Engineer: The target is a bacterial glutathione S-transferase N-terminal domain-containing protein, and its site combines loops and helices. The binder is an antibody Fv, numbered sequentially along its heavy (H:) and light (L:) chains.

Target: MKKLLLLSLFACSLFAAEPQRLKLFIKDGCPYCHKVLREMKHSMPTTDIGKNPADRDELEKTGGKAQVPCLFIDGKPLYESDAIIEWLNTHEY

Starting binder: VH: QVQLQQSGAELVKPGASVKLSCKASGYTFTSYYMNWVRQRPEQGLEWIGWIDPSDGDTQYNEKFKGKATLTTDTSSSTAYMQLSRLTSEDSAVYFCARMDKYGDFAYWGQGTLVTVSA VL: DIVMTQSPATLSVTPGDRVSLSCRASQSVNRDLHWYQQKSHESPRLLIKYANELVSGIPSRFSGSGSGSDFTLSINSVEPEDVGVYYCQNNDPDSSTFGAGTKLELK

Predicted starting complex, target first:
């Protein structure tokens, strides 16, 4: 049954939309970061750039600046606490 | 131990400028915003603004825009505040304070007295 | 702009009294409310952060309560060394506002 297998694979592709890969960049002394954290309904991978120099370098290289808070969504930066909070309120994670 | 050591008292004439310093030790200077607070005689605390030492970004209380300029030198872990066009209304004690994650000021410098006298 | 209103302006107490200091915000500030003590000729000292979190090293006779717009600092048994001015602060971090303070004095 090749048509049923193709439909099954196509249906699997539609339902298997890849989960977004999330990484939140913060630092300890950042109240804007705390504003984001207190709005989170679920946890996600999070790193403190003041304690993790490699993560600070990743943020600067890939994001374009070492500014926190920043949420990477599938490797793409979203800066600014208000924008991040709006994203958290409008997406599943 | 976290310490904030401020520069010594200043006696200046009206119309002059002064540059106050706040040297930080005992923590990662670039991880925390540095705030400045004014206290005039027999008055309360007034927030002036903050600076992020990691990128030089600043936020000012509107009443201090044009009066105060905040800078840092990360190589010396020192924050600075320049006050310009001083008048007798600028005579006060000026504090630096480190801002922690809730926006609380957990650590304060000892204060710098600025006296503006003709 | 948020206005922080502290009352009373001055509170005269006897050692051992239970006291409460009020801080009211002109709009909701969630729990972004902090309390400081300033003794004569000293820098302010953080007592309570985030409305009700006692700072390490602060005596347990101090406590904070409230959320939104109505906050209270309580001292359950005042000691002579508690004399000073108490300030509340809201910090949104875009803007920070202190109350005018409550002076605590013995008499």
């Amino acid at each position: 049954m090749k048509k049923l297998l193709l439909l099954s694979l196509f249906a699997c592709s539609l339902f298997a939309a890849e989960p977004q890969r999330l990484k939140l960049f913060i630092k300890d002394g950042c109240p804007y970061c705390h504003k984001v954290l207190r709005e989170m309904k679920h946890s996600m991978p999070t790193t403190d750039i003041g304690k993790n120099p490699a993560d600070r370098d990743e943020l600067e290289k890939t994001g374009g600046k070492a500014q926190v808070p920043c949420l990477f969504i599938d490797g793409k930066p979203l800066y600014e606490s208000d924008a991040i909070i709006e994203w958290l309120n409008t997406h599943e994670y | 131990q976290v310490q904030l050591q401020q520069s010594g008292a200043e006696l200046v004439k009206p119309g002059a400028s002064v540059k106050l310093s706040c040297k930080a030790s005992g923590y990662t200077f670039t991880s925390y915003y540095m705030n400045w607070v004014r206290q005039r005689p027999e008055q309360g605390l007034e927030w002036i603004g903050w600076i992020d030492p990691s990128d030089g970004d600043t936020q000012y209380n509107e009443k201090f825009k044009g009066k105060a300029t905040l800078t840092t030198d990360t190589s010396s872990s020192t924050a600075y505040m320049q006050l310009s066009r001083l008048t007798s209304e600028d005579s006060a004690v000026y504090f630096c304070a480190r801002m922690d994650k809730y926006g609380d000021f957990a650590y304060w410098g000892q204060g710098t007295l600025v006296t503006v006298s003709a | 702009d948020i206005v922080m209103t502290q009352s009373p302006a001055t509170l005269s107490v006897t050692p051992g009294d239970r006291v409460s200091l009020s801080c009211r915000a002109s709009q909701s500030v969630n729990r972004d409310l902090h309390w400081y003590q300033q003794k004569s000729h000293e820098s302010p000292r953080l007592l309570i952060k985030y409305a009700n979190e006692l700072v390490s090293g602060i005596p347990s006779r101090f406590s904070g309560s409230g959320s939104g717009s109505d906050f209270t600092l309580s001292i359950n048994s005042v000691e002579p060394e508690d004399v000073g001015v108490y300030y509340c602060q809201n910090n949104d971090p875009d803007s920070s506002t202190f109350g005018a303070g409550t002076k605590l004095e013995l008499k």

How do they meet?

Analyst: H:Asp52 and L:Asp32 form salt bridges with target Lys27 and Arg38, respectively. H:Ser31 and H:Tyr32 hold the target's Asp28–Gly29 loop, while hydrophobic and aromatic side chains cover its Pro31, Tyr32 and His34. All structures and binding effects here are computed estimates, untested by experiment.

Engineer: Does H:p.Asp100Thr/H:p.Tyr102Ile compromise binding relative to the start?

Analyst: Yes, severely, by prediction. Originally H:Tyr102 rests against target His34 and H:Asp100 grazes Pro31. The variant has no reliable pose, so lost aromatic packing is only a possible cause.

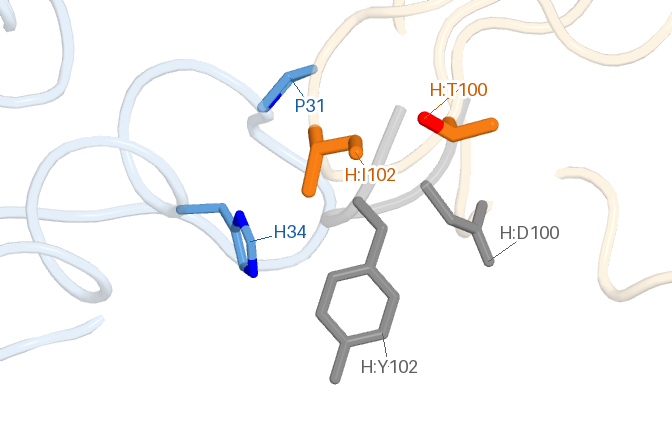
H:p.Asp100Thr/H:p.Tyr102Ile, with old side chains gray, new ones orange, and target Pro31 and His34 blue. These views use one predicted model apiece and draw its polar contacts as dashes; only those that persist from model to model count as bonds in the text.

Engineer: Does L:p.Asp32Tyr/L:p.Pro93Val weaken the interaction?

Analyst: Yes, it is predicted to weaken greatly, with no convincing placement. Tyrosine lacks the charge that pairs with target Arg38, and valine replaces a rigid ring lying against target Pro31 and Tyr32.

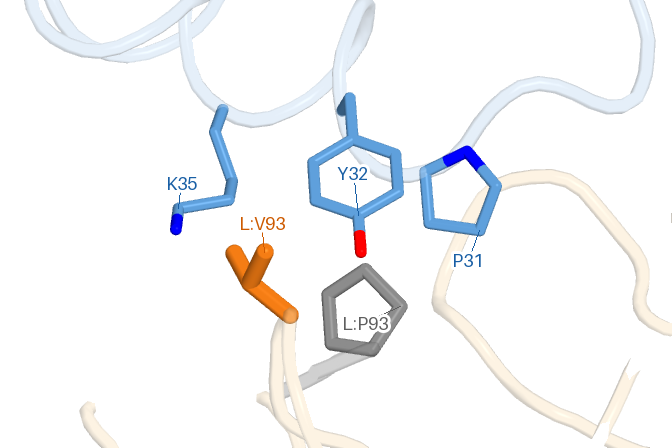
L:p.Pro93Val overlaid on the earlier pose, near target Pro31, Tyr32 and Lys35.

Engineer: Is the H:p.Tyr32Gln/L:p.Pro93Asp variant going to bind worse?

Analyst: Yes, far worse in the prediction, and its pose is uncertain. It removes the tyrosine that hydrogen-bonds to target Asp28, and may force a charge against the target's Pro31 and Tyr32 rings.

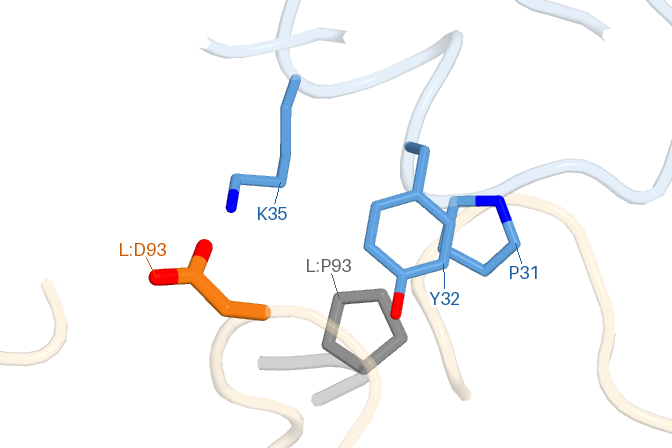
L:p.Pro93Asp overlaid on the earlier pose, near target Pro31, Tyr32 and Lys35.

Engineer: Where does H:p.Asp55Ser/L:p.Pro93Met land relative to the start?

Analyst: Above it in predicted binding, making it the current lead. Like proline, L:Met93 covers target Pro31 and Tyr32, and its flexible chain may fit them better. H:Ser55 brushes target Ala66, where aspartate brushes Gln67. H:Thr30 trades its hydrogen bond to target Lys27 for one to Gly50, and H:Tyr32 loses its bond to Asp28. Neither swap can take sole credit.

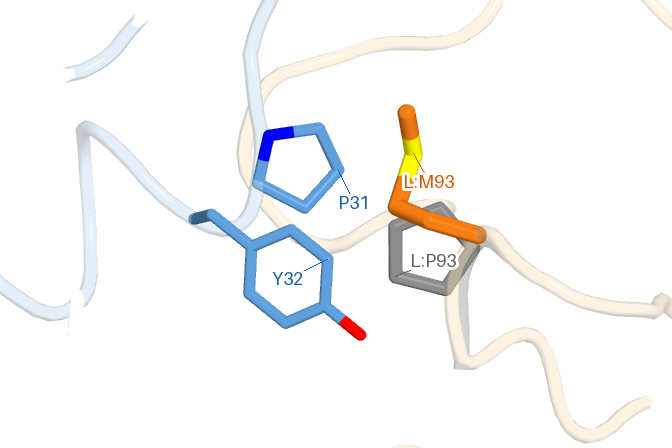
L:p.Pro93Met near target Pro31 and Tyr32, with the old binder overlaid on the new pose.

Engineer: Does H:p.Gly103Asp/L:p.Tyr50Arg compromise binding relative to the current lead?

Analyst: Yes, a large loss is predicted, without a dependable pose. L:Tyr50 hydrogen-bonds to target Arg38 in the lead, and arginine could repel that partner. Aspartate may also crowd target Pro31, which glycine just reaches.

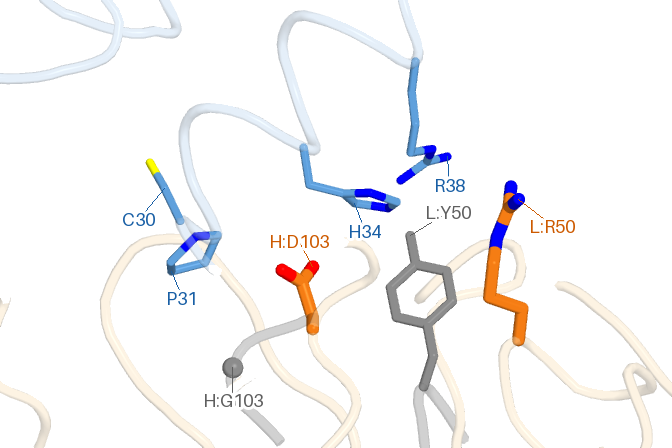
H:p.Gly103Asp/L:p.Tyr50Arg with target Cys30, Pro31, His34 and Arg38.

Engineer: Does H:p.Asp100Ser/H:p.Lys101Leu weaken the interaction?

Analyst: Yes, sharply in the model, leaving the pose unresolved. The lead's H:Lys101 lies against target His34. H:Asp100 only skims Gly29 and Pro31, so any contribution may come through shaping its own loop.

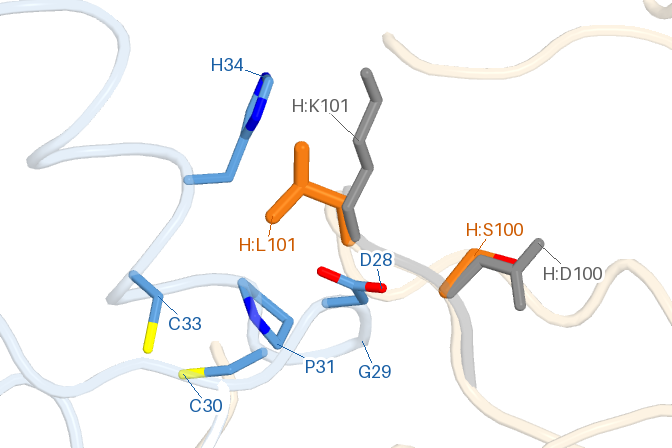
H:p.Asp100Ser/H:p.Lys101Leu overlaid on the earlier pose, near target Gly29, Pro31 and His34.

Engineer: Is H:p.Ser55Glu/H:p.Gly103Ala going to bind worse?

Analyst: Yes, it is expected to be worse. Glancing contacts become packing, H:Glu55 against target Ala66 and H:Ala103 against Pro31, so the contacts don't explain the decline.

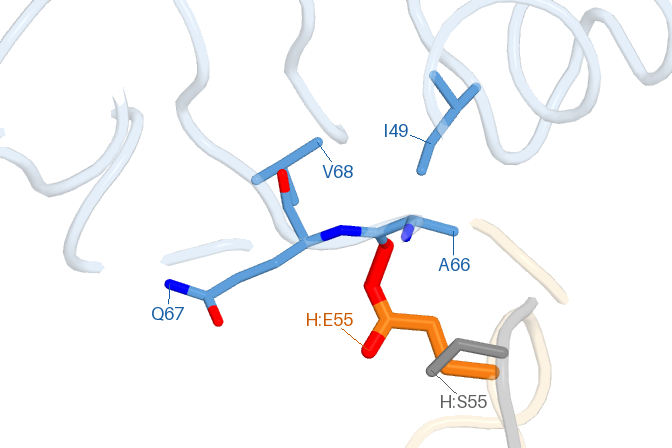
H:p.Ser55Glu with target Ile49, Ala66, Gln67 and Val68.

Engineer: Where does H:p.Tyr32Arg/H:p.Ser54Thr land relative to the current lead?

Analyst: Far below it, by prediction, with no trustworthy pose. Arginine removes the ring covering target Asp28 and Gly29. Threonine keeps a hydroxyl, but its extra methyl might disturb serine's hydrogen bond to target Lys27.

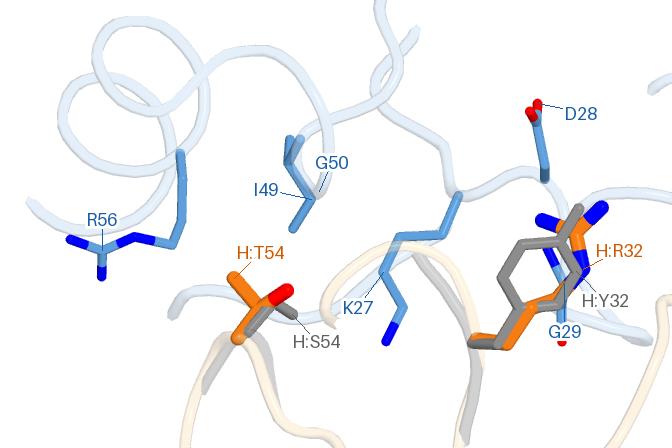
H:p.Tyr32Arg/H:p.Ser54Thr overlaid on the earlier pose, near target Lys27, Asp28 and Gly29.

Engineer: Should I expect H:p.Ser31Thr/H:p.Asp100Gly to leave binding intact, or change it?

Analyst: Expect a large change for the worse. H:Ser31 hydrogen-bonds to target Asp48 and, backbone to backbone, to Gly29, whereas threonine merely leans on Asp28. H:Thr30 also loses target Gly50, though other contacts form nearby. H:Gly100 keeps aspartate's faint contacts but may loosen its loop.

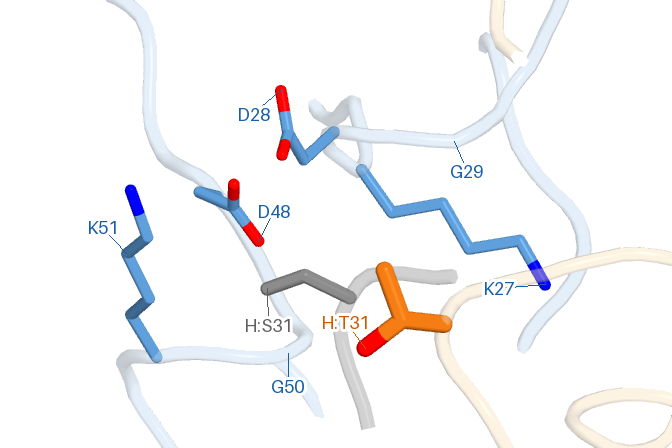
H:p.Ser31Thr with target Asp28, Gly29, Asp48 and Gly50.

Engineer: Does H:p.Tyr33Gly/L:p.Met93Ile compromise binding?

Analyst: Yes, heavily in the prediction, and no clear pose emerges. Glycine deletes the ring touching target Lys27, Gly29 and Cys30. Isoleucine branches near the backbone and may suit target Pro31 and Tyr32 less well than methionine.

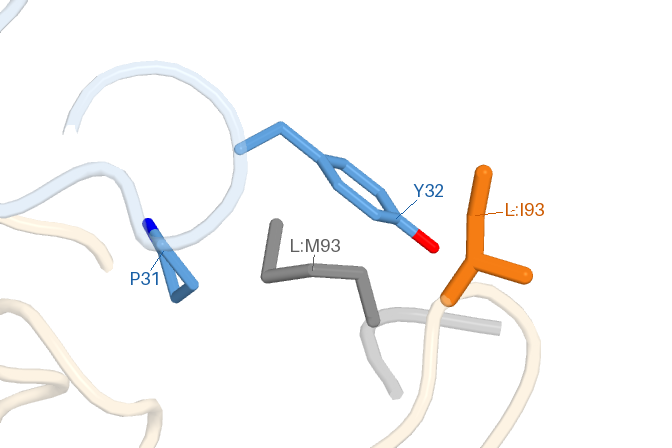
L:p.Met93Ile overlaid on the earlier pose, near target Pro31 and Tyr32.

Engineer: Does H:p.Met99Asn/L:p.Met93Val weaken the interaction?

Analyst: Yes, the computed interaction is much weaker, with uncertain placement. Both methionines press against target Pro31 in the lead. One polar and one shorter replacement plausibly leave that nonpolar ring poorly covered.

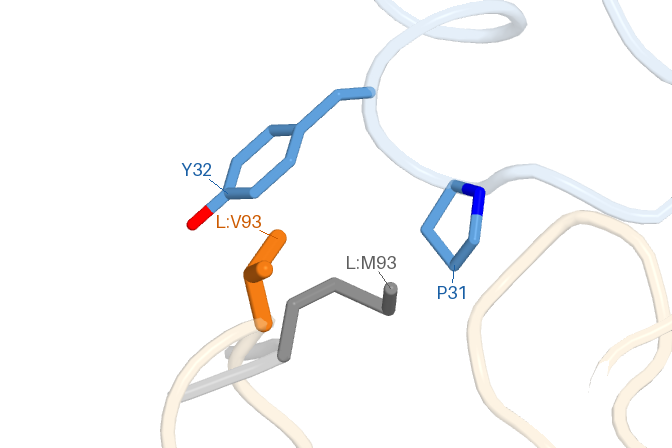
L:p.Met93Val overlaid on the earlier pose, near target Pro31 and Tyr32.

Engineer: Is H:p.Thr30Ile/H:p.Tyr102Lys going to bind worse?

Analyst: No, it is predicted to bind better and becomes the current lead. H:Ile30 gives up threonine's hydrogen bond to target Gly50 but still packs there, and its backbone bonds to Lys27. H:Lys102 keeps tyrosine's contact with target His34, so a ring seems unnecessary there. H:Tyr32 regains its bond to target Asp28, while H:Ser31 and H:Ser54 lose theirs to Asp48 and Lys27. The loops may sit better overall, but the swaps' effects can't be separated.

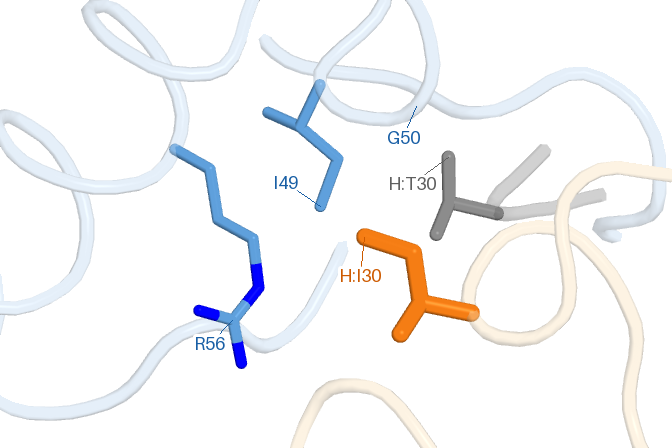
H:p.Thr30Ile with target Ile49, Gly50 and Arg56.

Engineer: Where does H:p.Asp57Glu/H:p.Lys101Glu land relative to the current lead?

Analyst: Far below it in modelled binding, and in a different pose. H:Glu57 pairs with target Arg38, whereas aspartate grazes Lys65 and Gln67. H:Glu101 leaves lysine's partners, target Gly29 and His34, for Tyr32, Glu80 and Ser81. Repulsion from Glu80 and loss of the original fit may outweigh the new bonds.

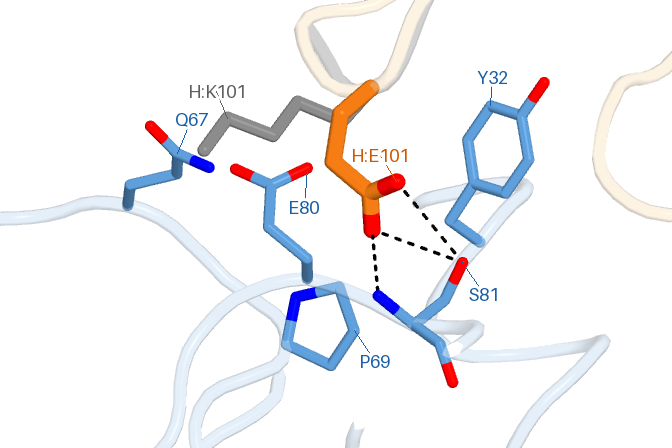
H:p.Lys101Glu near target Tyr32, Glu80 and Ser81, with the old binder overlaid on the new pose.

Engineer: Should I expect H:p.Ile30Met/H:p.Ser31Arg to leave binding intact?

Analyst: No, expect it to worsen greatly, with no settled pose. In the lead, these positions bond through their backbones to target Lys27 and Gly29. Longer side chains may prevent that close approach.

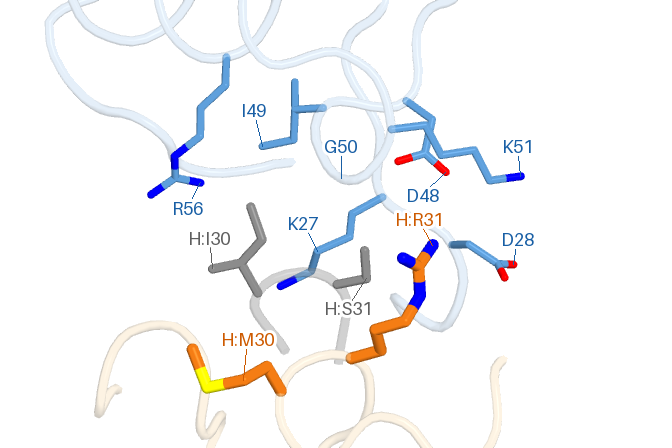
H:p.Ile30Met/H:p.Ser31Arg with target Lys27, Asp28, Asp48 and Gly50.

Engineer: Does H:p.Ser31Thr/H:p.Tyr32Ala compromise binding?

Analyst: Yes, the predicted loss is large and the pose unreliable. Alanine cannot replace tyrosine's packing and hydrogen bond at target Asp28, and threonine may again disrupt the backbone bond to Gly29.

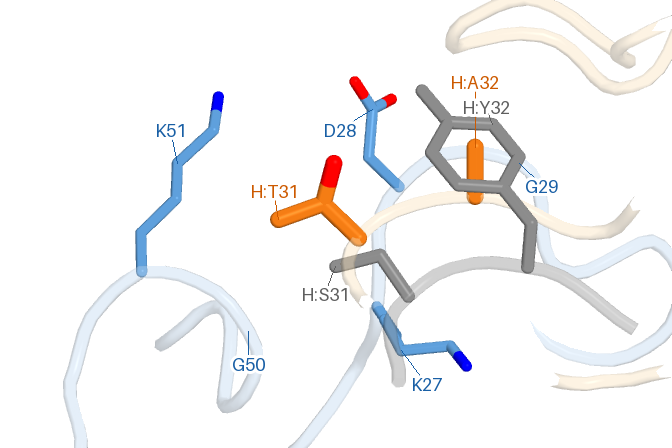
H:p.Ser31Thr/H:p.Tyr32Ala with target Lys27, Asp28 and Gly29.

Engineer: Does H:p.Met99Ser/L:p.Met93Ile weaken the interaction?

Analyst: Yes, greatly, according to the model. L:Ile93 still covers target Pro31 and Tyr32, but H:Ser99 loses methionine's packing against Pro31 and only brushes Gly29. That suggests missing hydrophobic bulk, although H:Ser54 also loses a hydrogen bond to target Arg56, and H:Lys101 its contact with Gly29.

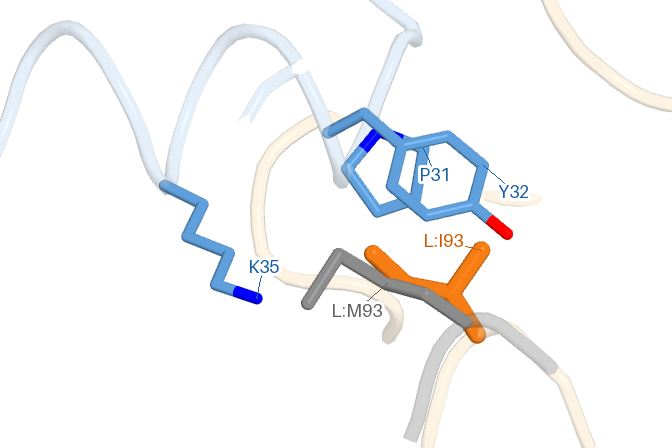
L:p.Met93Ile with target Pro31, Tyr32 and Lys35.

Engineer: Is H:p.Ser31His/H:p.Lys101Ala going to bind worse?

Analyst: Yes, much worse by prediction, with no credible placement. Histidine may crowd the spot where serine's backbone meets target Gly29, and alanine lacks lysine's reach toward Gly29 and His34.

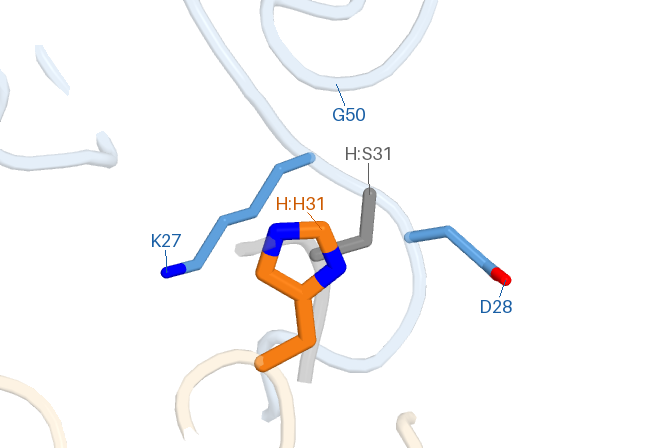
H:p.Ser31His with target Lys27, Asp28 and Gly50.

Engineer: Where does H:p.Tyr33Asp/L:p.Asp32Glu land relative to the current lead?

Analyst: Far below it in predicted binding, with the pose undetermined. L:Asp32 has no consistent target partner in the lead, so suspicion falls on losing H:Tyr33's ring against target Lys27, Cys30 and Pro31, though that swap isn't isolated.

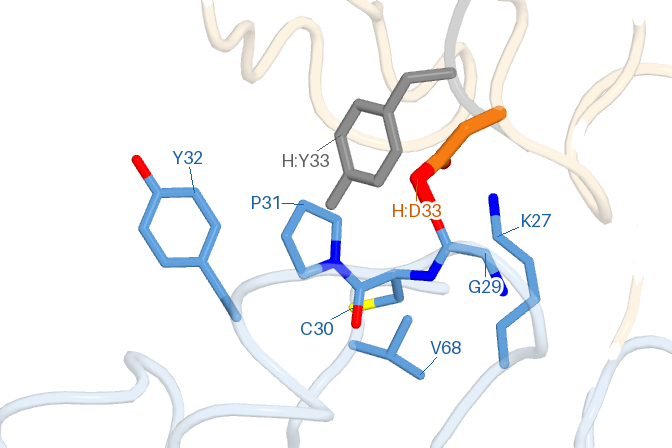
H:p.Tyr33Asp with target Lys27, Gly29, Cys30 and Pro31.

Engineer: Which design is best overall?

Analyst: The one carrying H:p.Thr30Ile/H:p.Asp55Ser/H:p.Tyr102Lys/L:p.Pro93Met. It is predicted to bind far better than the start, with a confidently modelled interface.

Its sequence: VH: QVQLQQSGAELVKPGASVKLSCKASGYTFISYYMNWVRQRPEQGLEWIGWIDPSSGDTQYNEKFKGKATLTTDTSSSTAYMQLSRLTSEDSAVYFCARMDKKGDFAYWGQGTLVTVSA VL: DIVMTQSPATLSVTPGDRVSLSCRASQSVNRDLHWYQQKSHESPRLLIKYANELVSGIPSRFSGSGSGSDFTLSINSVEPEDVGVYYCQNNDMDSSTFGAGTKLELK

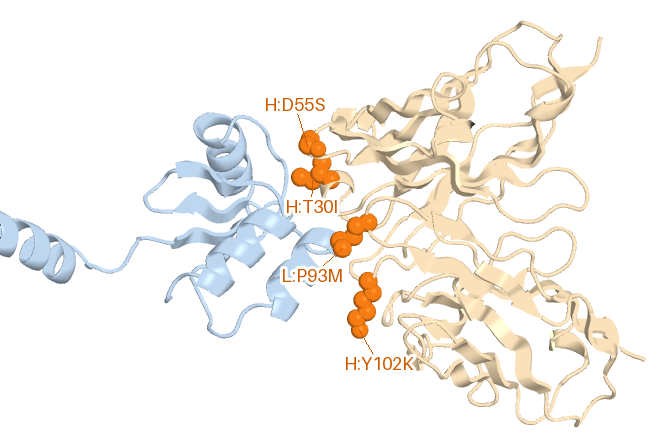
The final complex, target pale blue and binder pale orange, with side chains that differ from the start as orange spheres.

Engineer: What does this target want from a binder?

Analyst: The predictions favor a close fit along target Lys27 through Pro31. That means backbone hydrogen bonds from H:Ile30 and a small H:Ser31, aromatic rings at H:Tyr32 and H:Tyr33, and an acidic H:Asp52 opposite Lys27. They also favor flexible hydrophobic chains, H:Met99 and L:Met93, around target Pro31, and the long H:Lys101 and H:Lys102 against His34. Hydroxyl-bearing H:Ser54 and L:Tyr50 bond to target Arg56 and Arg38, while a small, neutral H:Ser55 meets Gln67.

They disfavor enlarging H:Ser31 or H:Gly103, removing those tyrosines, shortening H:Met99, replacing H:Asp100 or H:Lys101, and putting a beta-branched or acidic residue in place of L:Met93. Because every variant pairs two swaps, each single-position preference remains an inference.